# Side-chain swaps in an antibody against a Micrococcales phosphate transport regulator

Target, a phosphate transport regulator from Micrococcales: MGFRLTPQDPTFYALFATSAQQLVEGARELTLLLGADADEREDILRRMHDIEAASDEATHEIIRRVAGSFVTPFDRADMHTLAIALEQCVDLMEAAVDLIVLYQVDEVLPRVAKQVEIISRMAELTVDAMPRMRSLKELGDYWVEVNRLENRANKQYRRMLADLFNVKKADPLTVMKHKDIIDALEATANGFEHVALTLEAIAVRES

Starting antibody Fv, numbered sequentially along each chain (H: heavy, L: light; unprefixed residues are the target's): VH: EVQLQQSGPELVKPGASVKISCKASGYTSTDSYINWVKQSHGKNLEWIGLIRPNDGETRYNQKFKGKATLTVDKSSRTAYMELLSLTSEDSAVYYCARSVNQRGAFNVWGAGTTVTVSS VL: DIQMTQTTSSLSASLGDRVTISCRASQDVDNYLHWYQQKPDGTVNLLIFYAVVLKSGVPSRFSGSGSGTDYSLTISNLEQEDIATYFCQQTDSLPFTFGGGTKLEIK

Here is the predicted structure of the unmutated complex.
Amino acid sequence: MGFRLTPQDPTFYALFATSAQQLVEGARELTLLLGADADEREDILRRMHDIEAASDEATHEIIRRVAGSFVTPFDRADMHTLAIALEQCVDLMEAAVDLIVLYQVDEVLPRVAKQVEIISRMAELTVDAMPRMRSLKELGDYWVEVNRLENRANKQYRRMLADLFNVKKADPLTVMKHKDIIDALEATANGFEHVALTLEAIAVRES
Amino acid sequence: EVQLQQSGPELVKPGASVKISCKASGYTSTDSYINWVKQSHGKNLEWIGLIRPNDGETRYNQKFKGKATLTVDKSSRTAYMELLSLTSEDSAVYYCARSVNQRGAFNVWGAGTTVTVSS
Amino acid sequence: DIQMTQTTSSLSASLGDRVTISCRASQDVDNYLHWYQQKPDGTVNLLIFYAVVLKSGVPSRFSGSGSGTDYSLTISNLEQEDIATYFCQQTDSLPFTFGGGTKLEIK
């Protein structure tokens, strides 16, 4: 073996771990937002922008390293897809934060706290999965649990829609604001499932 | 910042009526709710009912139907509770409290109004 | 009516202690569970709403947990200002109901 790029090069796994850490940071800010006042909301939005910027930078670094490397730990297209999927989750959380602040919502819908808890658990599972990519066949518990959590999130979302649209004499603008917020949270949960499905597909391909 | 200012203490005779006020100050959404709560003699808090100021919709605890009547004056941003046919069991501190969602927490409380019914 | 039970009516603890106050609902209240502090002067403040959400301005030493029928309020690093009576409340179903309260005293 004359030349060997270090295939277990911690640089790629470290870059994915850095990207995934932004998911936990974003979910933490989203949690704080639920009880925040106007001044705290301004601080949270600023920190969420910084988290999105860090996520964007981590994604660009992964893509740049993939393009410049002769050997990668798994398929280049899969690495690109995974990097974008991780960044999309941060973008979706930022969109939810932005809507809550933009709409000047006095208080989110009651079940939103449960949705944010589910999103936080998905983020933690995703961060934990990144170093485990070295042993892809051992990730089955990860995508099974993320799928279970997404099913719970979807059930909560559907219940919030029913509650929101079955209120008598509801103000239509208020209904639209809350609907946009819960749509953004549902999209976020779907984004985490997409990451898990991406990892599952990579595991099948590499087996 | 929303604050709720309640009317002062009331000393009344059995069989009389009393009307307690709760005036909102600061920013108030028309989609909020004013709740009323009774606290008697170190006993548990009891929810009396709620009123939605924007349309006057009310919901009552069945226990207090016929005892309490909730109204609102939008122009003065004041909610009212009238207690009828007072007995010594109605002696208590009565709170008003705001919620944003009907099933939400009471995020702002008035200071309470003491009603004393004595012969 | 949903019955809310706080089995401990009075609790005595030292400054700096960690205290947990329990609340049990007679049926699943689906995290429509809130915690209030009533100071000795009668002032009532919201601490925790939807079981786990800390209200703005409430110290981070307060936290809520639980689900279904069993809920808890935890105060870490107890301070003198925490002398109060603590009430849980459900808003899942009408009529809204409160627990009997837990009076917290400092030794």

Nothing here was measured; every structure and every effect on binding is a prediction.

## H:N101L + L:Y32D

Relative to the starting design, H:N101L + L:Y32D made a far poorer predicted binder. H:Asn101 in CDR-H3 had hydrogen-bonded to Glu107 and the Val108 backbone, while L:Tyr32 in CDR-L1 had rested on Pro110. The mutant could not be placed reliably on the target, so neither swap could be blamed individually.

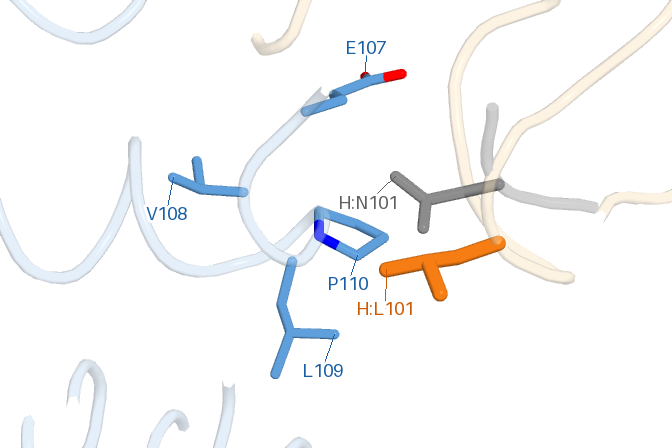
H:N101L near Glu107, Val108, Leu109 and Pro110, with the old side chain gray, the new one orange and target residues blue. Only one of the repeated predictions is pictured each time, with dashes for its possible hydrogen bonds; some don't hold up in repeat predictions, and the text doesn't count them.

## H:N101F + L:F49Y

The H:N101F + L:F49Y change greatly helped predicted binding. H:Phe101 gave up asparagine's hydrogen bonds but lay along Glu107 through Pro110 and reached His178, a largely nonpolar stretch that plausibly suits a ring. Framework residue L:Tyr49 traded contacts with Gly35 and Glu107 for packing on Leu34 and a hydrogen bond to its backbone. H:Arg103 also gained a salt bridge to Asp163. The swaps shared the credit, and this mutant became the parent, the best design so far.

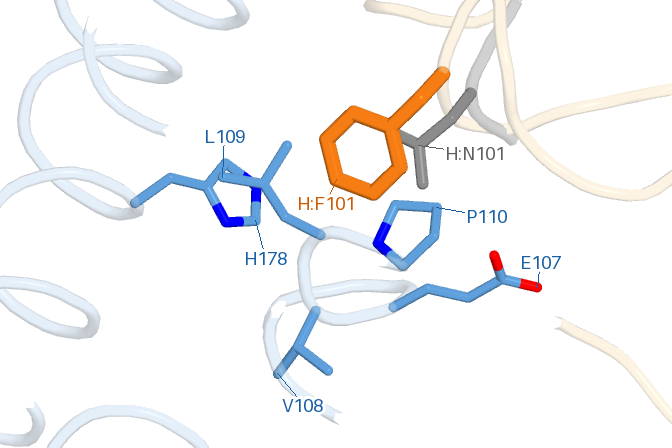
H:N101F beside Glu107 through Pro110 and His178.

## H:S29A + H:R52Y

Modelling of H:S29A + H:R52Y indicated severely impaired binding. Position H:29 had no stable target contact before or after. In CDR-H2, H:Arg52 had hydrogen-bonded to the Lys168 backbone, whereas tyrosine only grazed that loop. Losing this bond may have contributed.

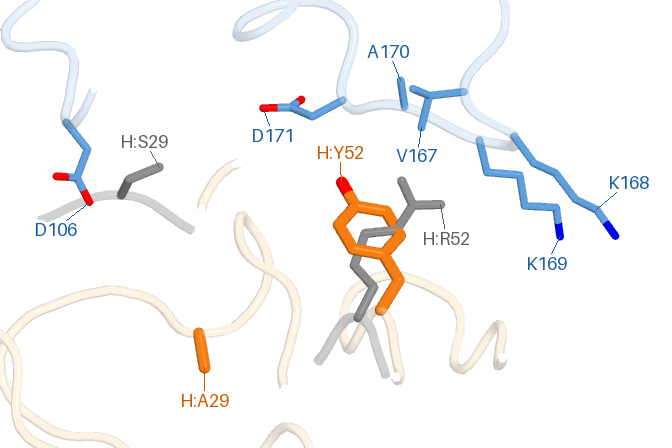
H:S29A + H:R52Y, with Asp106 and Val167 through Asp171.

## H:F101Y + H:R103K

Once H:F101Y + H:R103K was made, the predicted interaction was badly undermined. H:Tyr101 kept most of the ring's packing and added hydrogen bonds to His178 and the Glu107 backbone. However, H:Lys103 lost arginine's salt bridge to Asp163, so conserving the charge did not conserve the contact. That loss or the cost of burying a hydroxyl could have been responsible.

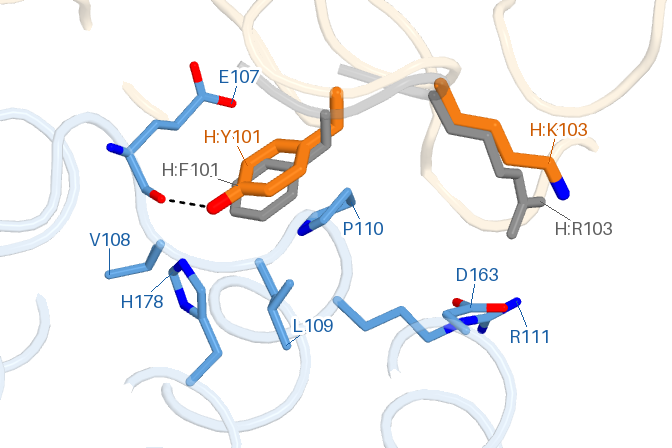
H:F101Y + H:R103K among Glu107 through Arg111, Asp163 and His178.

## L:L54F

Compared with the parent, L:L54F gave a roughly equivalent predicted binder. Both leucine and phenylalanine at this CDR-L2 position merely brushed Gly35, so the ring apparently had little to engage. The parent was kept.

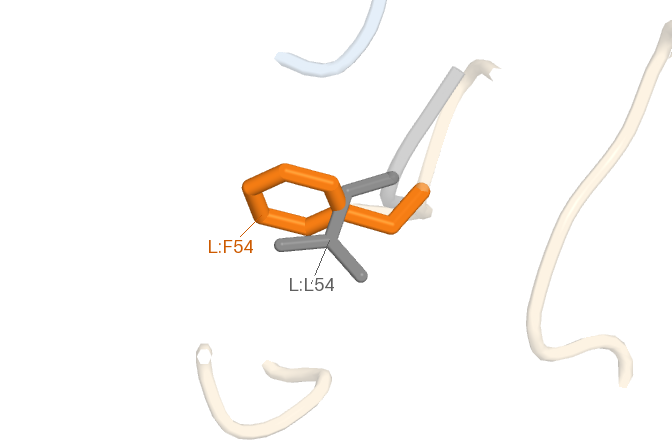
L:L54F, with no target residue close enough to be drawn.

## H:F101W

The H:F101W change helped predicted binding. Tryptophan kept the packing on Val108, Leu109, Pro110 and His178, extended it to Leu164 and Thr174, and hydrogen-bonded to the backbone of Glu107 and Val108. Its larger ring probably filled the site better, while its ring NH offered a donor that phenylalanine lacks. This mutant became the parent.

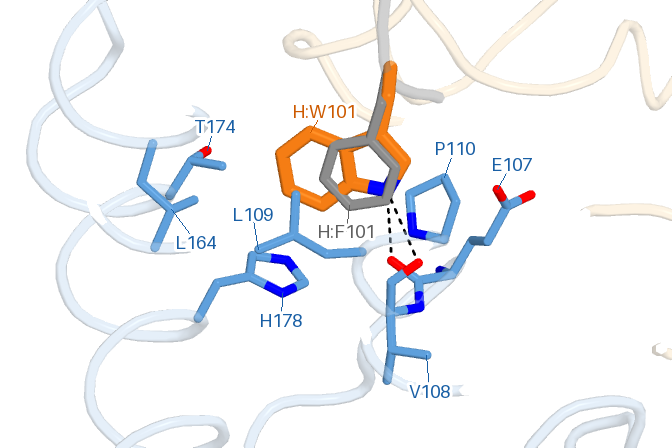
H:F101W against Glu107 through Pro110, Leu164, Thr174 and His178.

## H:R52Y + H:R103W

For H:R52Y + H:R103W, the model reported much weaker binding. H:Tyr52 again lost the bond to Lys168. H:Trp103 packed against Pro110, Asp163 and Val167 but could not form a salt bridge. Aromatic contact apparently did not repay the loss of both arginines.

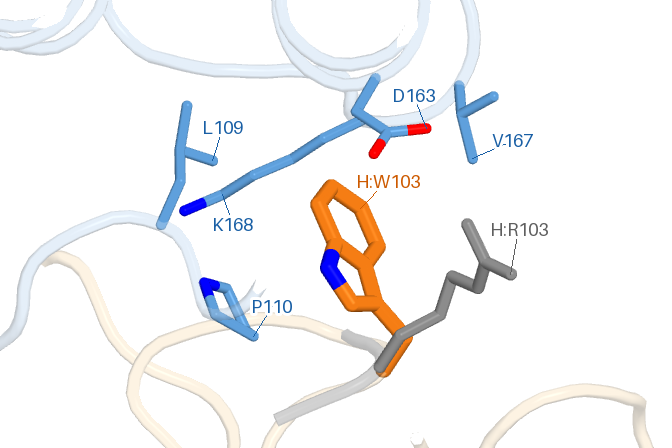
H:R103W near Leu109, Pro110, Asp163, Val167 and Lys168.

## H:D31M + H:R52D

With H:D31M + H:R52D in place, the computed interaction was greatly weakened. In CDR-H1, methionine replaced H:Asp31's hydrogen bond to Thr174 and its like-charge contact with Asp171 with packing on Val167 and Thr174. H:Asp52 lost the bond to Lys168 and scarcely reached Lys169. The H:Arg103 salt bridge also disappeared. These polar losses probably outweighed any relief of repulsion.

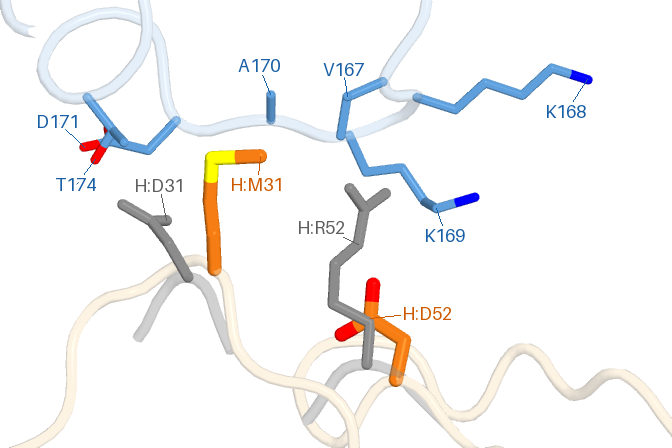
H:D31M + H:R52D beside Val167 through Asp171 and Thr174.

## L:S56R

Relative to the parent, L:S56R made a poorer predicted binder. L:Ser56 in CDR-L2 had nestled against Ala36 and Asp37 and hydrogen-bonded to Asp37 and Glu40. Arginine kept the backbone bond to Gly35 but lost the bonds to both acids and formed no salt bridge. A short hydroxyl seemed to fit better than a long side chain of complementary charge.

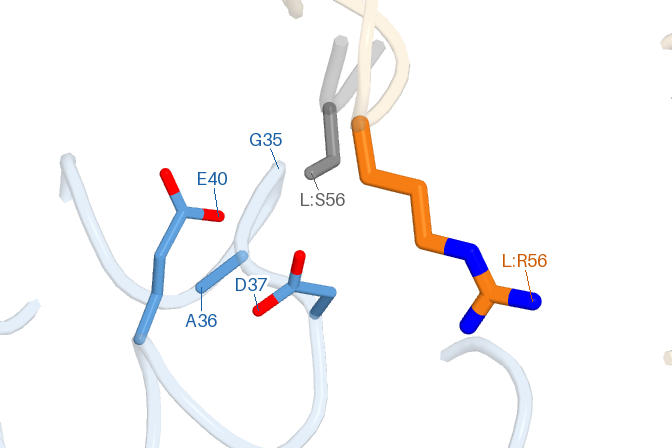
L:S56R near Gly35, Ala36, Asp37 and Glu40.

## L:V53F

The L:V53F change sharply hurt predicted binding. Phenylalanine kept valine's contact with Leu34 and added Ala113, but nearby L:Ser56 lost its hold on Asp37. The extra bulk may have nudged CDR-L2 out of position.

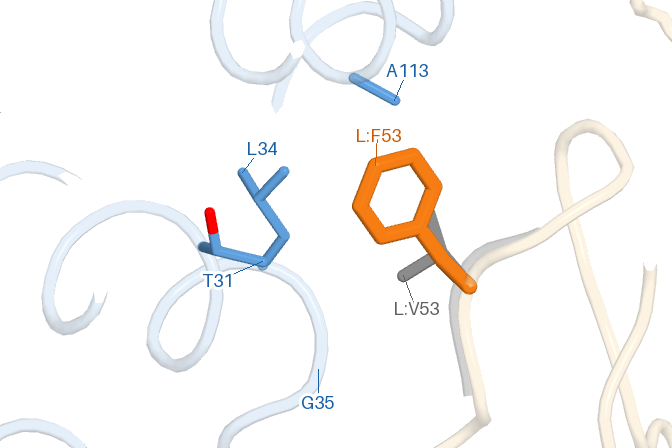
L:V53F among Thr31, Leu34, Gly35 and Ala113.

## H:R52A + L:Y50V

The prediction for H:R52A + L:Y50V was impaired binding. H:Ala52 lost stable contact with the target. In CDR-L2, L:Tyr50 had covered Pro110, Arg111, Ala113 and Lys114, whereas valine reached only Pro110 and Ala113. Either truncation could have caused the decline.

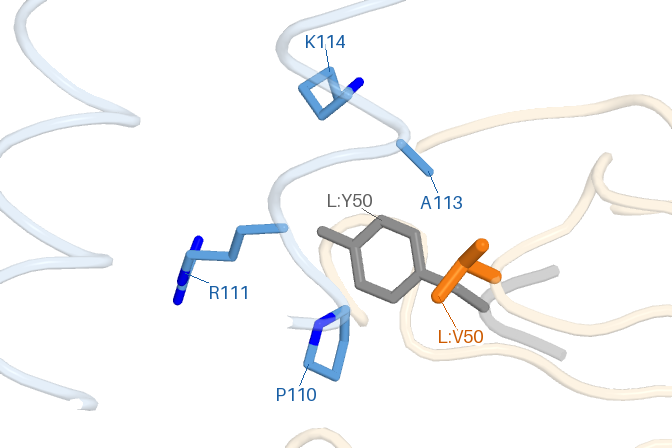
L:Y50V facing Pro110, Arg111, Ala113 and Lys114.

## L:Y49D + L:F96Y

Once L:Y49D + L:F96Y was made, the modelled interaction was strengthened. L:Asp49 gave up the bond to the Leu34 backbone and sat near the like-charged Glu107, while L:96 in CDR-L3 had no lasting target contact either way. Those contacts did not explain the gain, which may have been indirect: L:Lys55 formed a salt bridge with Glu107, H:Asn107 hydrogen-bonded to the same glutamate, and L:Asn31 packed on Lys114. Both swaps passed into the new parent.

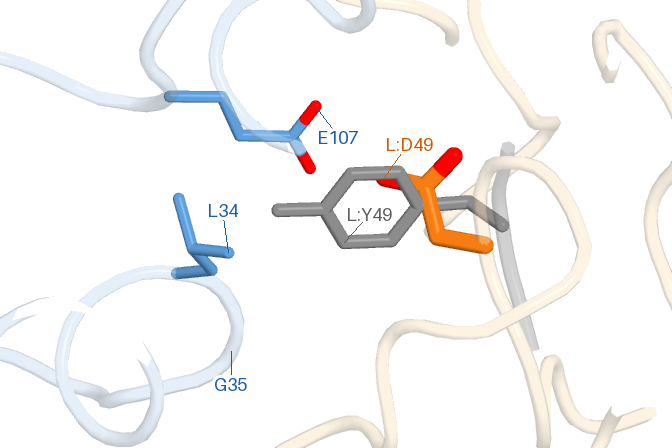
L:Y49D near Leu34, Gly35 and Glu107.

## H:R52Y + L:V53L

Against this parent, H:R52Y + L:V53L gave a poorer predicted binder. H:Tyr52 packed on Val167 instead of bonding to Lys168, and L:Leu53 touched Ala113 as well as Leu34. H:Asn54 and H:Asp55 gained contacts with Lys169, but these apparently did not offset the lost arginine, the added bulk at L:53, or both.

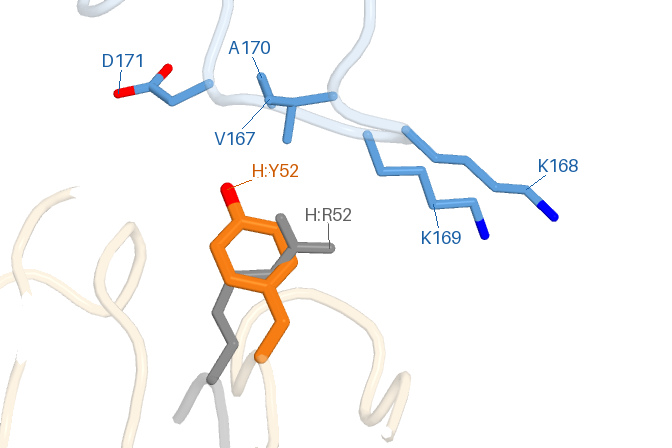
H:R52Y beside Val167 through Asp171.

## L:S56E

The L:S56E change hurt predicted binding. Glutamate preserved the backbone bond to Gly35 and the packing on Ala36 and Asp37, but replaced serine's hydrogen bonds to Asp37 and Glu40 with likely repulsion. Since arginine had also fared worse, the site appeared to want a small hydrogen-bond donor more than either charge.

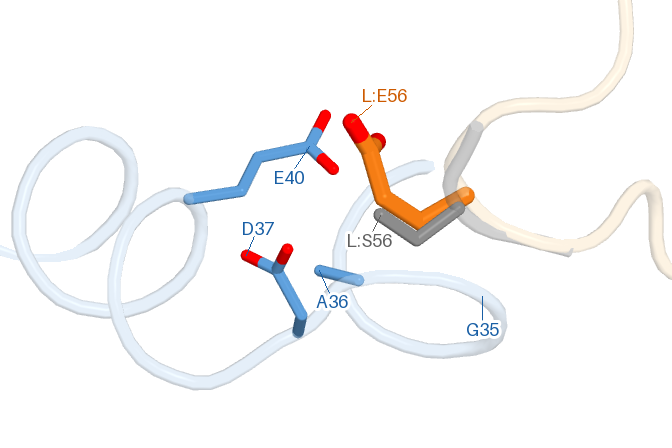
L:S56E near Gly35, Ala36, Asp37 and Glu40.

## H:D31N

Modelling of H:D31N showed essentially unaltered binding. Asparagine removed the like-charge contact with Asp171, and neighbouring H:Thr30 gained a hydrogen bond to that residue. However, the bond to Thr174 gave way to simple packing, so the effects may have cancelled. The parent stayed.

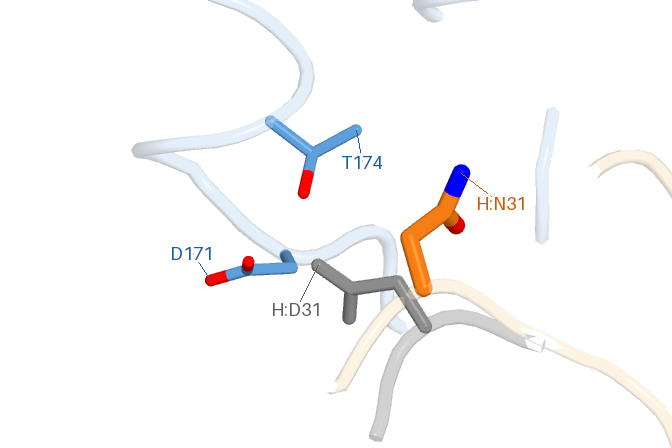
H:D31N beside Asp171 and Thr174.

## H:Y33W

With H:Y33W in place, the predicted interaction remained much as in the parent. H:Tyr33 in CDR-H1 had only skimmed Val167, and tryptophan made no persistent contact. The position seemed peripheral, and the swap was not kept.

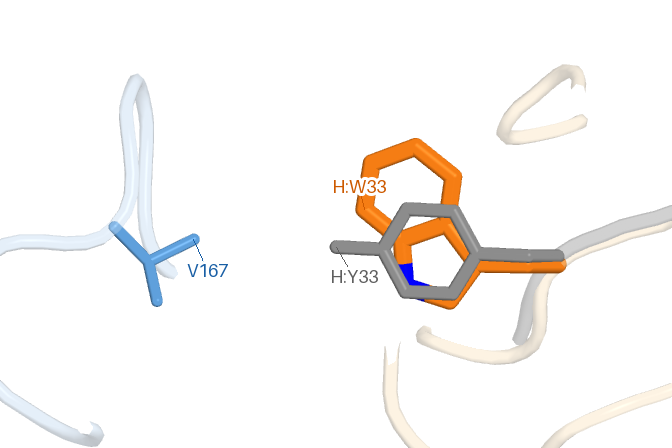
H:Y33W near Val167.

## H:R52G + H:W101M

Relative to the parent, H:R52G + H:W101M made a far poorer predicted binder. Glycine abandoned the Lys168 bond. Methionine touched only Leu109 and Pro110, losing tryptophan's backbone hydrogen bonds and its packing on Val108, Leu164 and His178. A flexible hydrophobic chain seemed a poor substitute for the ring, although the glycine may have shared the blame.

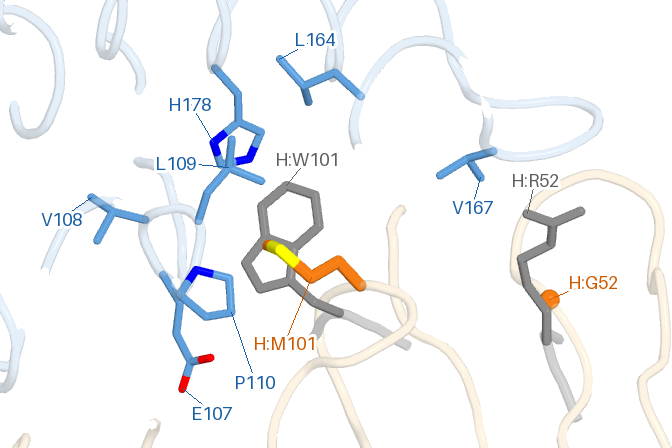
H:R52G + H:W101M, with Glu107 through Pro110, Leu164, Val167 and His178.

## The final design

The best design carried H:N101W + L:F49D + L:F96Y. It was predicted to bind far better than the starting antibody, with a confidently modelled interface.

Final sequence: VH: EVQLQQSGPELVKPGASVKISCKASGYTSTDSYINWVKQSHGKNLEWIGLIRPNDGETRYNQKFKGKATLTVDKSSRTAYMELLSLTSEDSAVYYCARSVWQRGAFNVWGAGTTVTVSS VL: DIQMTQTTSSLSASLGDRVTISCRASQDVDNYLHWYQQKPDGTVNLLIDYAVVLKSGVPSRFSGSGSGTDYSLTISNLEQEDIATYFCQQTDSLPYTFGGGTKLEIK

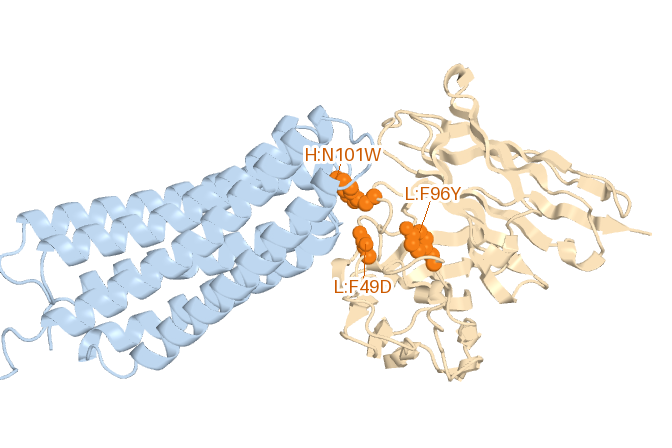
The whole final complex, with the target pale blue, the binder pale orange and side chains that differ from the start as orange spheres.

## What this target wants from a binder

The predictions favored a large aromatic at H:101, ideally tryptophan, which packed against Val108 through Pro110, Leu164 and His178 while bonding to the target's backbone. They also favored a small hydroxyl at L:56 for Asp37 and Glu40, and a compact valine at L:53 against Leu34.

Around these, the best models kept H:Arg52 on the Lys168 backbone, H:Arg103 on Asp163 and L:Tyr50 across Pro110, Arg111, Ala113 and Lys114. Every mutant replacing one of them fared worse, though always alongside another swap. L:Asp49 and L:Tyr96 were supported only as a pair. Salt bridges from H:Arg98 to Asp106, L:Lys55 to Glu107, and L:Asp30 to Arg111, Lys114 and Arg159 also held the modelled interface, but those positions were never varied.

The predictions argued against long charged side chains at L:56, added bulk at L:53 and trading the contacting arginines for aromatics. Larger rings at the peripheral H:33 and L:54, or a neutral amide at H:31, offered no clear predicted gain.